# Design review: a nanobody against Pantoea FliT

Target, the flagellar protein FliT from Pantoea: MHSQQVSINVYALAIRKLAAAHQTGEDLSDVKHQVDAVIQAMKEEMAVDKMVQIEMWGELLTILDSCSRNTAHPSWITVINHARYRVKSRKNTAVQYYRQISA

Starting nanobody: QVQLQESGGGLVQAGGSLRLSCAGSGRISNIIYMAWFRQAPGKEREFVSSIFPKINLTVYRDSVKGRFTIARDNAANAVYLQMNSLKPEDTAVYYCAAFGSSSSRLYWGQGTQVTVSS

Here is the predicted structure of the unmutated complex.
């Protein structure tokens, strides 16, 4: 059972707020940078156990997948898909590290 | 390059209050993320609270919700942590952290000691 120090929903909310900011005119490059900062913040704020981290990345990815199905607005979807790519990358990195220390 | 300086630590009795401040140098007027972490002797560093100023979002670890408040002072280019109802288990070195203006790498302050006596 992983530590519930902070709700995963807060990071998904942050990403949705950034998608909305781009939809209303904020520069895409600046919004992508902020999304990357949110994802890095989640890494720094969450528990250190690698299985817990993998589960948390998976949970966030599930939420973001649902978000991408609930809108057709291209500007909003662009930001969500960037976030999904980055979260998937974090999850894959955590899985590879876990395999190395478990081999 | 961002340089961070914490202040406001000290010794306080249980039930008391302290206010930590984190002031930045350099170009932190467009700060994306600032946070407080803490580390007690023999323990891993743990998250306390953070703020994403541009999206007006604050985050708290569960054990400090309702007791601690993080806020940004845009005029002072600083972030503070108001800690109320302090408990002995809050004793730790408190670190400020932030993302730099051109990087997603965290910058860390030197730390300030908070000691809560019973």
């Amino acid at each position: 059972m992983h530590s519930q120090q902070v709700s995963i929903n807060v990071y998904a909310l942050a990403i949705r707020k950034l998608a909305a900011a781009h939809q209303t005119g904020e520069d895409l490059s600046d919004v992508k940078h902020q999304v990357d900062a949110v994802i890095q913040a989640m890494k720094e704020e969450m528990a250190v156990d690698k299985m817990v981290q993998i589960e948390m990345w998976g949970e966030l990815l599930t939420i973001l997948d649902s978000c991408s199905r609930n809108t057709a607005h291209p500007s909003w979807i662009t930001v969500i898909n960037h976030a999904r790519y980055r979260v998937k990358s974090r999850k894959n990195t955590a899985v590879q590290y876990y395999r190395q220390i478990s081999a | 390059q961002v340089q961070l300086q914490e202040s406001g630590g000290g010794l306080v009795q249980a039930g008391g209050s302290l206010r930590l401040s984190c002031a930045g140098s350099g170009r932190i007027s467009n700060i994306i993320y600032m946070a407080w972490f803490r580390q007690a002797p023999g323990k891993e560093r743990e998250f306390v609270s953070s703020i994403f100023p541009k999206i007006n979002l604050t985050v708290y670890r569960d054990s400090v919700k309702g007791r601690f408040t993080i806020a940004r002072d845009n005029a002072a280019n600083a972030v503070y942590l108001q800690m109320n109802s302090l408990k002995p288990e809050d004793t730790a070195v408190y670190y400020c952290a932030a993302f730099g203006s051109s990087s997603s790498r965290l910058y860390w302050g030197q730390g300030t000691q908070v000691t809560v006596s019973s």

The site is mostly helical. One FliT stretch offers the largely nonpolar Val10, Ala14 and Leu18, along with Lys17, to the binder's CDR2. Another runs from His33 past Ala37 and Ala41 to the acidic Glu44 and Glu45, and meets all three CDRs and part of the framework.

Numbering is sequential along each chain and follows no antibody scheme. All structures and outcomes come from comparing computed models, and none is measured.

## The CDR2 patch and the CDR3 flank

Round 1 makes Ile55Leu in CDR2, and the predicted interaction gains strength over the starting design. Leucine keeps isoleucine's contacts with FliT's Ala14, Lys17 and Leu18, including the backbone hydrogen bond to Lys17. The binder's nearby Leu57 now also reaches the target's Leu13 and Lys17, so the different branching may let the loop settle closer. This becomes the working design.

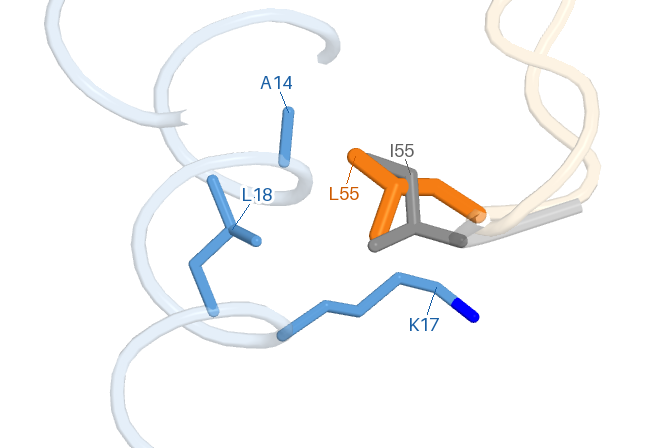
Ile55Leu beside FliT's Ala14, Lys17 and Leu18, with the old side chain gray, the new one orange and target residues blue. In every panel, a dashed line is a polar contact in that particular model; the text goes by what most predictions agree on, which may be fewer bonds.

Round 2 introduces Leu106Arg in CDR3, and the binder is predicted to engage the target far less readily. Leucine lies against FliT's Glu44, whereas arginine forms a salt bridge with Glu45 and a hydrogen bond to Ser7. These come with a different binding pose, so they do not simply add to the existing interface.

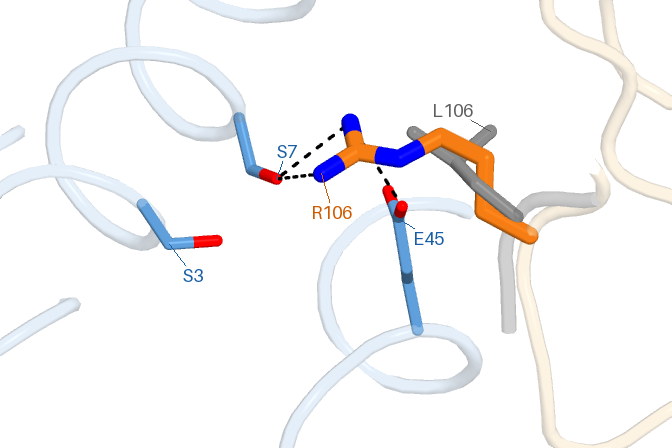
Leu106Arg with FliT's Ser3, Ser7 and Glu45, the old binder laid onto the new pose.

Round 3 combines Phe52Asn/Phe99Tyr/Ser103Ala, and the model suggests much lower affinity. No reliable pose emerges. In the working design, Phe52 covers FliT's Val38 and Ala41, Phe99 meets Ala37 and Gln40, and the Ser103 backbone hydrogen-bonds to His33. A small polar asparagine plausibly suits that nonpolar surface poorly, but the three effects cannot be separated.

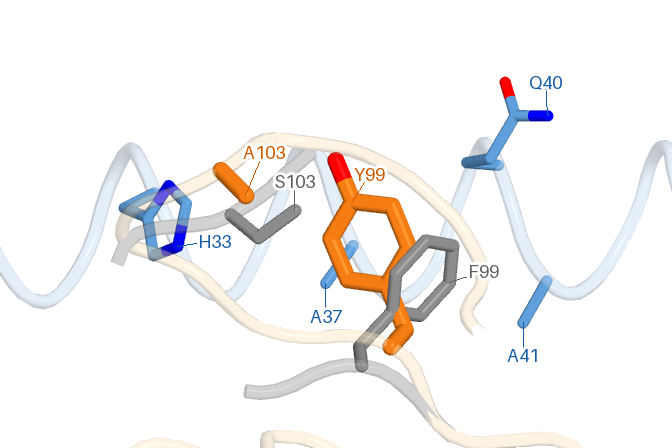
Phe99Tyr and Ser103Ala near FliT's His33, Ala37, Gln40 and Ala41, the variant laid onto the earlier design's pose.

Round 4 tries Leu106Tyr, and the modelled complex appears far less stable than the working design. Tyrosine rests against FliT's Glu44 as leucine does, and the binder's Phe52 even gains contact with the target's Tyr11. The contacts do not explain the drop.

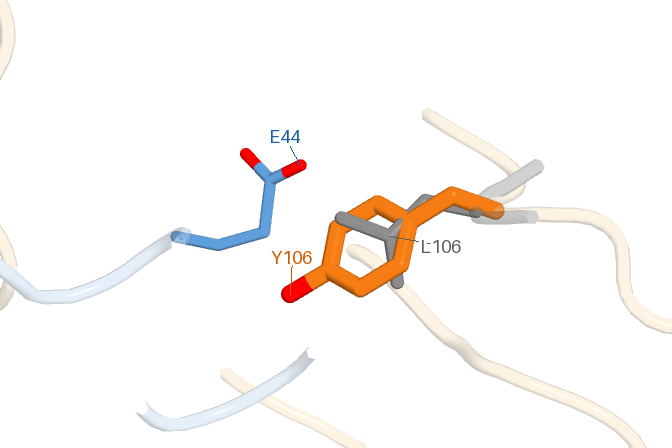
Leu106Tyr beside FliT's Glu44.

In round 5, Leu55Ala makes the predicted interaction lose a great deal of strength. The backbone hydrogen bond to FliT's Lys17 survives, but side-chain contact with Ala14, Lys17 and Leu18 disappears, and the binder's Phe99 leaves the target's Gln40. Position 55 seems to need enough hydrocarbon to cover this patch, so the leucine stays.

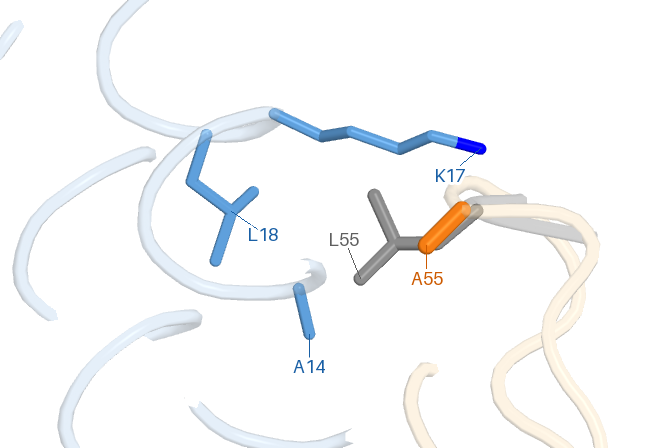
Leu55Ala facing FliT's Ala14, Lys17 and Leu18.

## Around FliT's Glu45 and His33

With Tyr33Leu/Leu106Val in round 6, the binder is expected to bind far less readily. Tyr33, in CDR1, lies against FliT's Ala41 and Glu45 and hydrogen-bonds to the latter, while leucine keeps only Ala41. Val106 meets the target's Gln40 and Glu44. The pose shifts, rearranging Phe52's contacts and breaking the hydrogen bonds from Ser50 to the target's Glu45 and from Leu55 to its Lys17. Either substitution could be responsible.

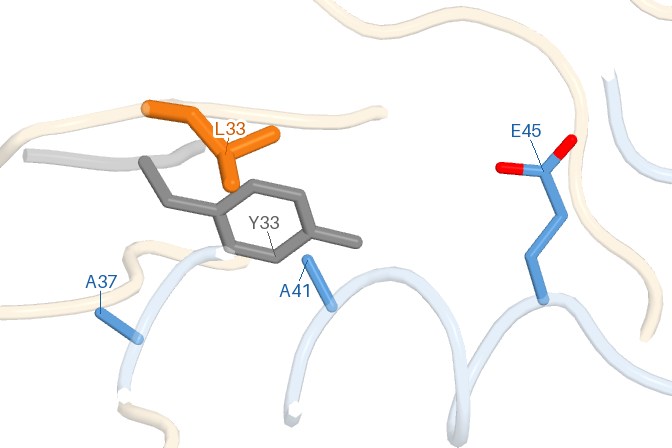
Tyr33Leu near FliT's Ala37, Ala41 and Glu45.

Round 7 makes Tyr33Gly/Ser50Gly, which leaves predicted affinity far lower, and the model cannot place the binder with confidence. Both original side chains, in CDR1 and CDR2 respectively, donate hydrogen bonds to FliT's Glu45. Glycines would leave that carboxylate without these partners and may also loosen the binder's backbone.

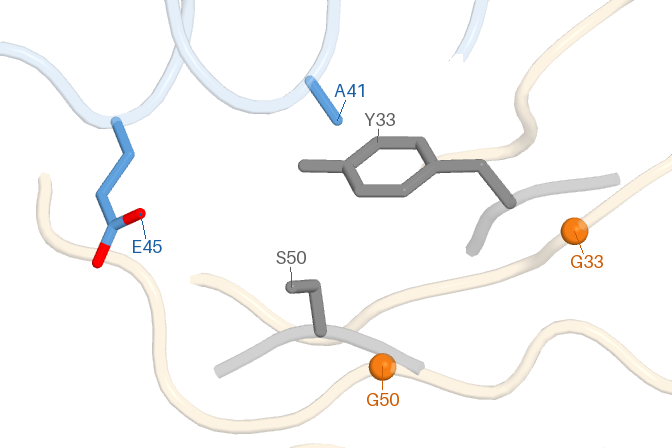
Tyr33Gly and Ser50Gly opposite FliT's Ala41 and Glu45.

Carrying Ser101Arg in CDR3, the round 8 complex appears much less stable in the model. The serine's backbone hydrogen-bonds to FliT's His33, whereas arginine only grazes Glu44. The pose moves, and the binder's Ile32, Tyr33 and Leu55 lose close contact with the target's Gln34, Glu45 and Lys17, respectively. The long side chain probably does not fit where serine sits.

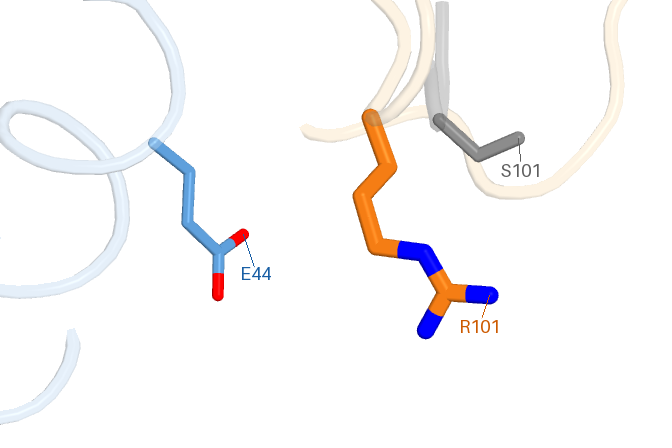
Ser101Arg with FliT's Glu44, the old binder laid onto the new pose.

Round 9 tests Tyr33Gln/Leu106Gln, and the computed interaction weakens sharply, with no dependable pose. Glutamine can donate hydrogen bonds, but here the pair evidently fails to replace tyrosine against FliT's Ala41 and Glu45 and leucine against Glu44. The share of each is unknown.

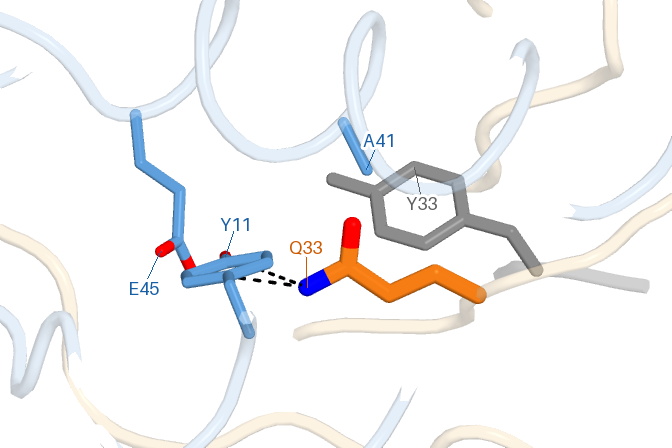
Tyr33Gln near FliT's Tyr11, Ala41 and Glu45.

After Phe99Thr in round 10, the binder is predicted to bind about as before. Threonine makes no lasting contact where the CDR3 phenylalanine meets FliT's Ala37 and Gln40, and the backbone hydrogen bond from the binder's Ser103 to the target's His33 also goes. Neither the ring nor that bond appears essential. The working design keeps Phe99.

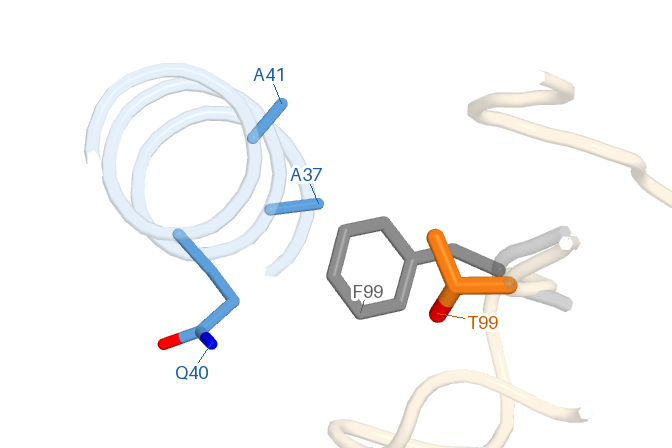
Phe99Thr opposite FliT's Ala37, Gln40 and Ala41.

For round 11's Tyr33Phe/Ser103Thr, the model suggests a large fall in affinity. Phenylalanine still touches FliT's Ala41 but has no hydroxyl for Glu45, and the binder's Ser50 loses its own bond to that glutamate. Thr103 has no steady contact with the target. Since round 10 tolerates losing the Ser103 bond, the unpartnered Glu45 is the likelier cause, though it is not isolated.

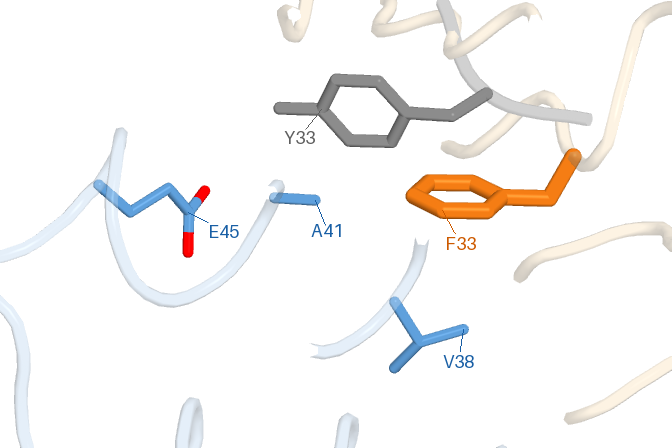
Tyr33Phe beside FliT's Val38, Ala41 and Glu45.

Round 12 makes Ser50Asp alone, and the predicted complex appears far less stable, with no trustworthy pose. A hydroxyl that bonds to FliT's Glu45 becomes a carboxylate, so the likely result is a lost hydrogen bond plus repulsion between like charges. The working design still carries only Ile55Leu.

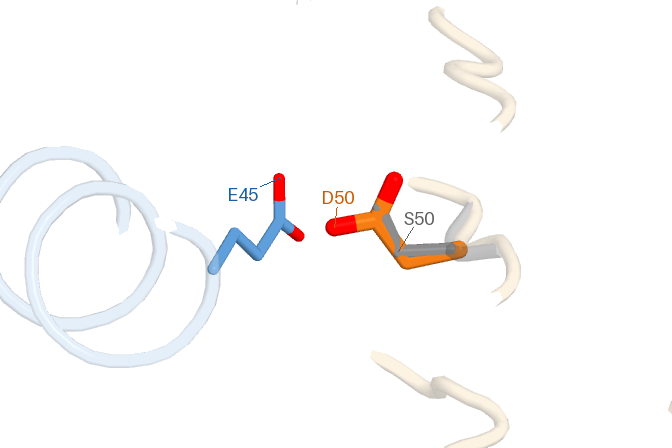
Ser50Asp facing FliT's Glu45, the variant laid onto the earlier design's pose.

## CDR3 and CDR1 along FliT's Ala37 face

Round 13 pairs Phe99Leu/Ser104Leu, and the predicted interaction gains strength over the working design. Leu99 keeps FliT's Ala37 but lets go of Gln40. Ser104 only brushes the target's His33, whereas Leu104 lies across His33, Asp36 and Ala37. The binder loses Ile32's contact with Gln34 and Ser103's backbone bond to His33. Wider coverage of the helix plausibly outweighs these losses, though neither leucine is tested alone. Both are carried forward.

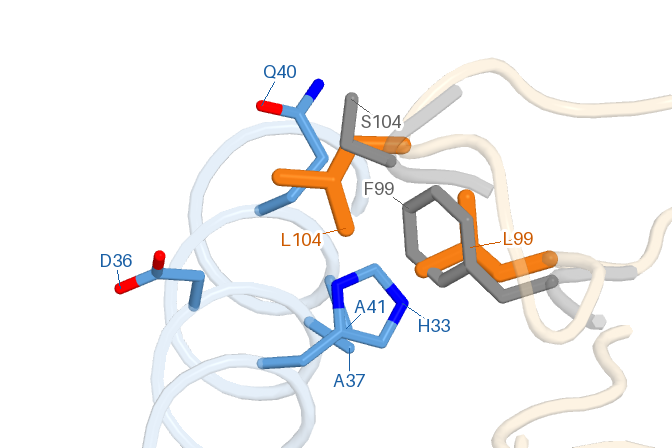
Phe99Leu and Ser104Leu along FliT's His33, Asp36, Ala37, Gln40 and Ala41.

With Leu104Ile/Leu106Tyr in round 14, the binder is expected to bind less readily. Isoleucine keeps FliT's Asp36 and Ala37 but trades His33 for Gln40, tyrosine stays against Glu44, and the binder's Ile32 regains the target's Gln34. The contacts offer no clear cause, although round 4 makes the tyrosine a suspect.

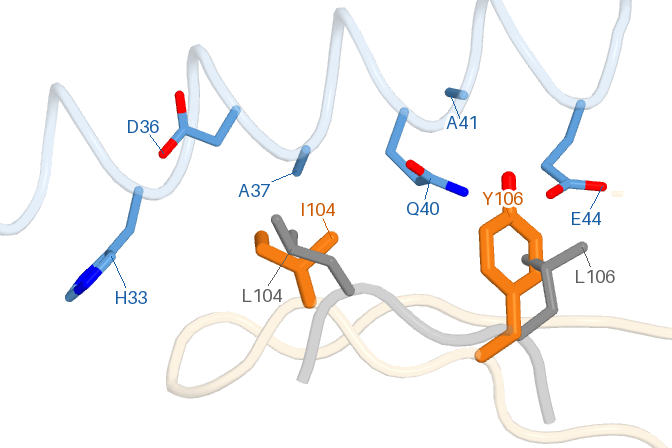
Leu104Ile and Leu106Tyr along FliT's His33, Asp36, Ala37, Gln40, Ala41 and Glu44.

Round 15 makes Tyr33Asn/Leu104His, and modelled affinity ends up much lower, with the binder's placement unresolved. The pair removes both the tyrosine at FliT's Ala41 and Glu45 and the leucine over His33, Asp36 and Ala37. The more polar replacements may cover these surfaces poorly, but neither can be singled out.

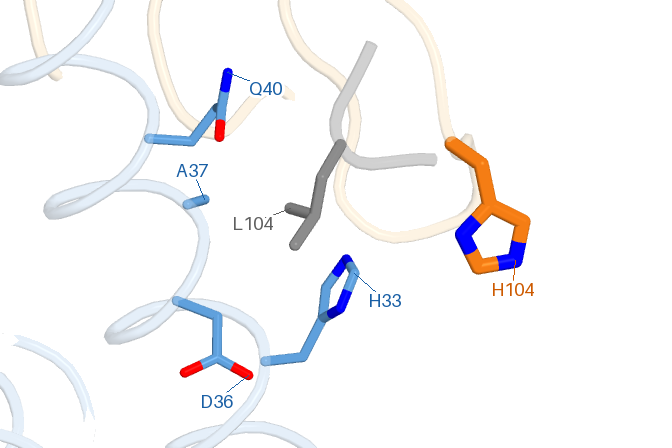
Leu104His near FliT's His33, Asp36, Ala37 and Gln40, the variant laid onto the earlier design's pose.

Round 16 applies Leu106Arg to the current working design, and the computed complex appears less stable. Unlike in round 2, arginine stays against FliT's Glu44, as leucine does, and adds a salt bridge to it. The contacts alone do not explain the loss, though an exposed charge pair may not repay the cost of shedding water.

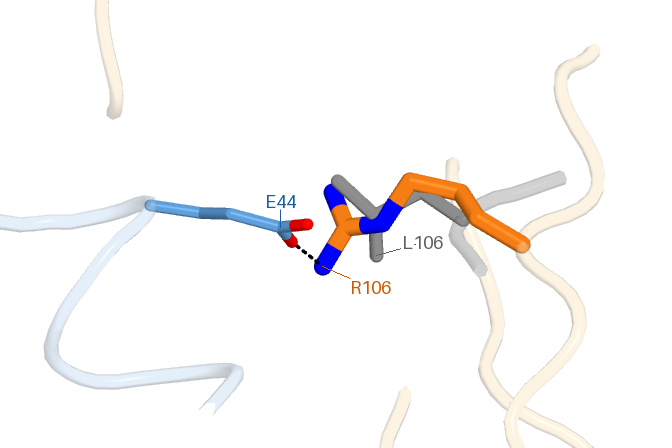
Leu106Arg beside FliT's Glu44.

In round 17, Thr58Phe/Ser103Leu/Leu106Arg makes the predicted interaction far weaker. Position 58 in CDR2 only skims FliT's Val10 with either side chain. Leu103 reaches the target's Asp36 and Ala37, where serine has no steady contact, and Arg106 again pairs with Glu44. Leu103 may compete with Leu104 for the same surface, but its effect is not isolated.

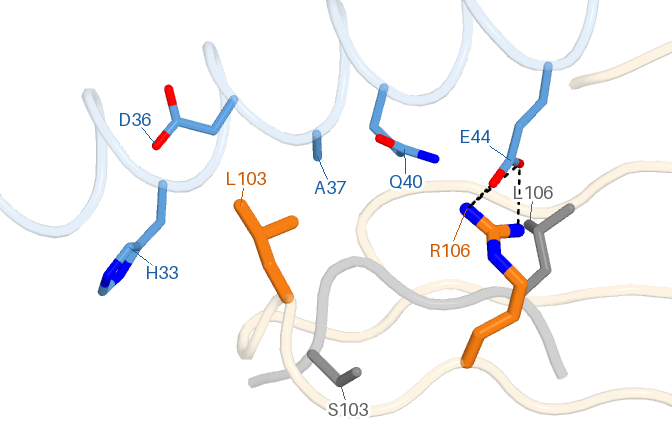
Leu106Arg and Ser103Leu along FliT's His33, Asp36, Ala37, Gln40 and Glu44.

Round 18 combines Ile32Met/Tyr33Ser/Leu106Arg, and the binder is predicted to bind more readily. In CDR1, Ile32 touches only FliT's Ala37, while the longer methionine also reaches Leu18 and Gln34, spanning both helical stretches. Ser33 gives up tyrosine's contacts and scarcely meets Glu45, and Arg106 forms its salt bridge with Glu44.

Elsewhere, the binder's Lys54 gains a salt bridge to the target's Glu26 and a hydrogen bond to Gln34, and Phe52 reaches Tyr11, while Ser101 loses its backbone bond to His33. Ser50 still bonds to Glu45, so Tyr33 is dispensable in this setting. The smaller serine may let CDR1 and CDR2 seat differently, but the gain belongs to the combination, which is kept.

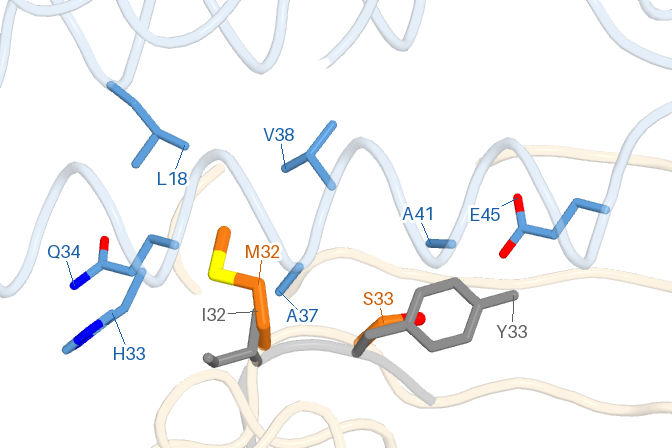
Ile32Met and Tyr33Ser among FliT's Leu18, His33, Gln34, Ala37, Val38, Ala41 and Glu45.

## The resulting design

The best design overall carries Ile32Met/Tyr33Ser/Ile55Leu/Phe99Leu/Ser104Leu/Leu106Arg. It is predicted to bind far better than the starting nanobody, with a confidently modelled interface.

Final sequence: QVQLQESGGGLVQAGGSLRLSCAGSGRISNIMSMAWFRQAPGKEREFVSSIFPKLNLTVYRDSVKGRFTIARDNAANAVYLQMNSLKPEDTAVYYCAALGSSSLRRYWGQGTQVTVSS

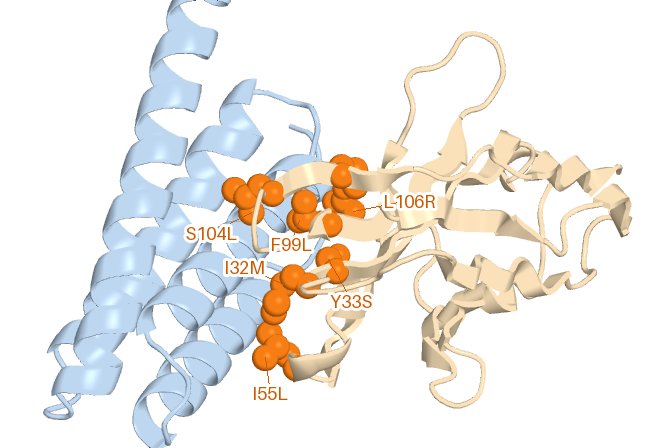
The whole final complex, with FliT pale blue, the binder pale orange and side chains that differ from the start as orange spheres.

## What FliT wants from a binder

The predictions favor broad nonpolar coverage of both helical stretches. The binder's Leu55, Leu57 and Val59 cover the target from Val6 to Leu18, and position 55 has the clearest preference, with leucine ahead of isoleucine and alanine far behind. Phe52 spans the target's Tyr11, Val38 and Ala41. Met32, Leu99 and Leu104 surround its Ala37, though each is supported only in combination and position 99 also tolerates threonine.

At the polar edges, the models favor a small neutral hydrogen-bond donor at binder position 50 for FliT's Glu45, and the final design pairs Lys54 with the target's Glu26. Binder positions 33 and 106 depend on context. Tyrosine and leucine hold up best there until serine and arginine arrive together with Met32, and Arg106 alone lowers predicted affinity despite its salt bridge.

The predictions argue against an acid at position 50, arginine at 101, tyrosine at 106, and any combination that leaves FliT's Glu45 without a hydrogen-bond partner.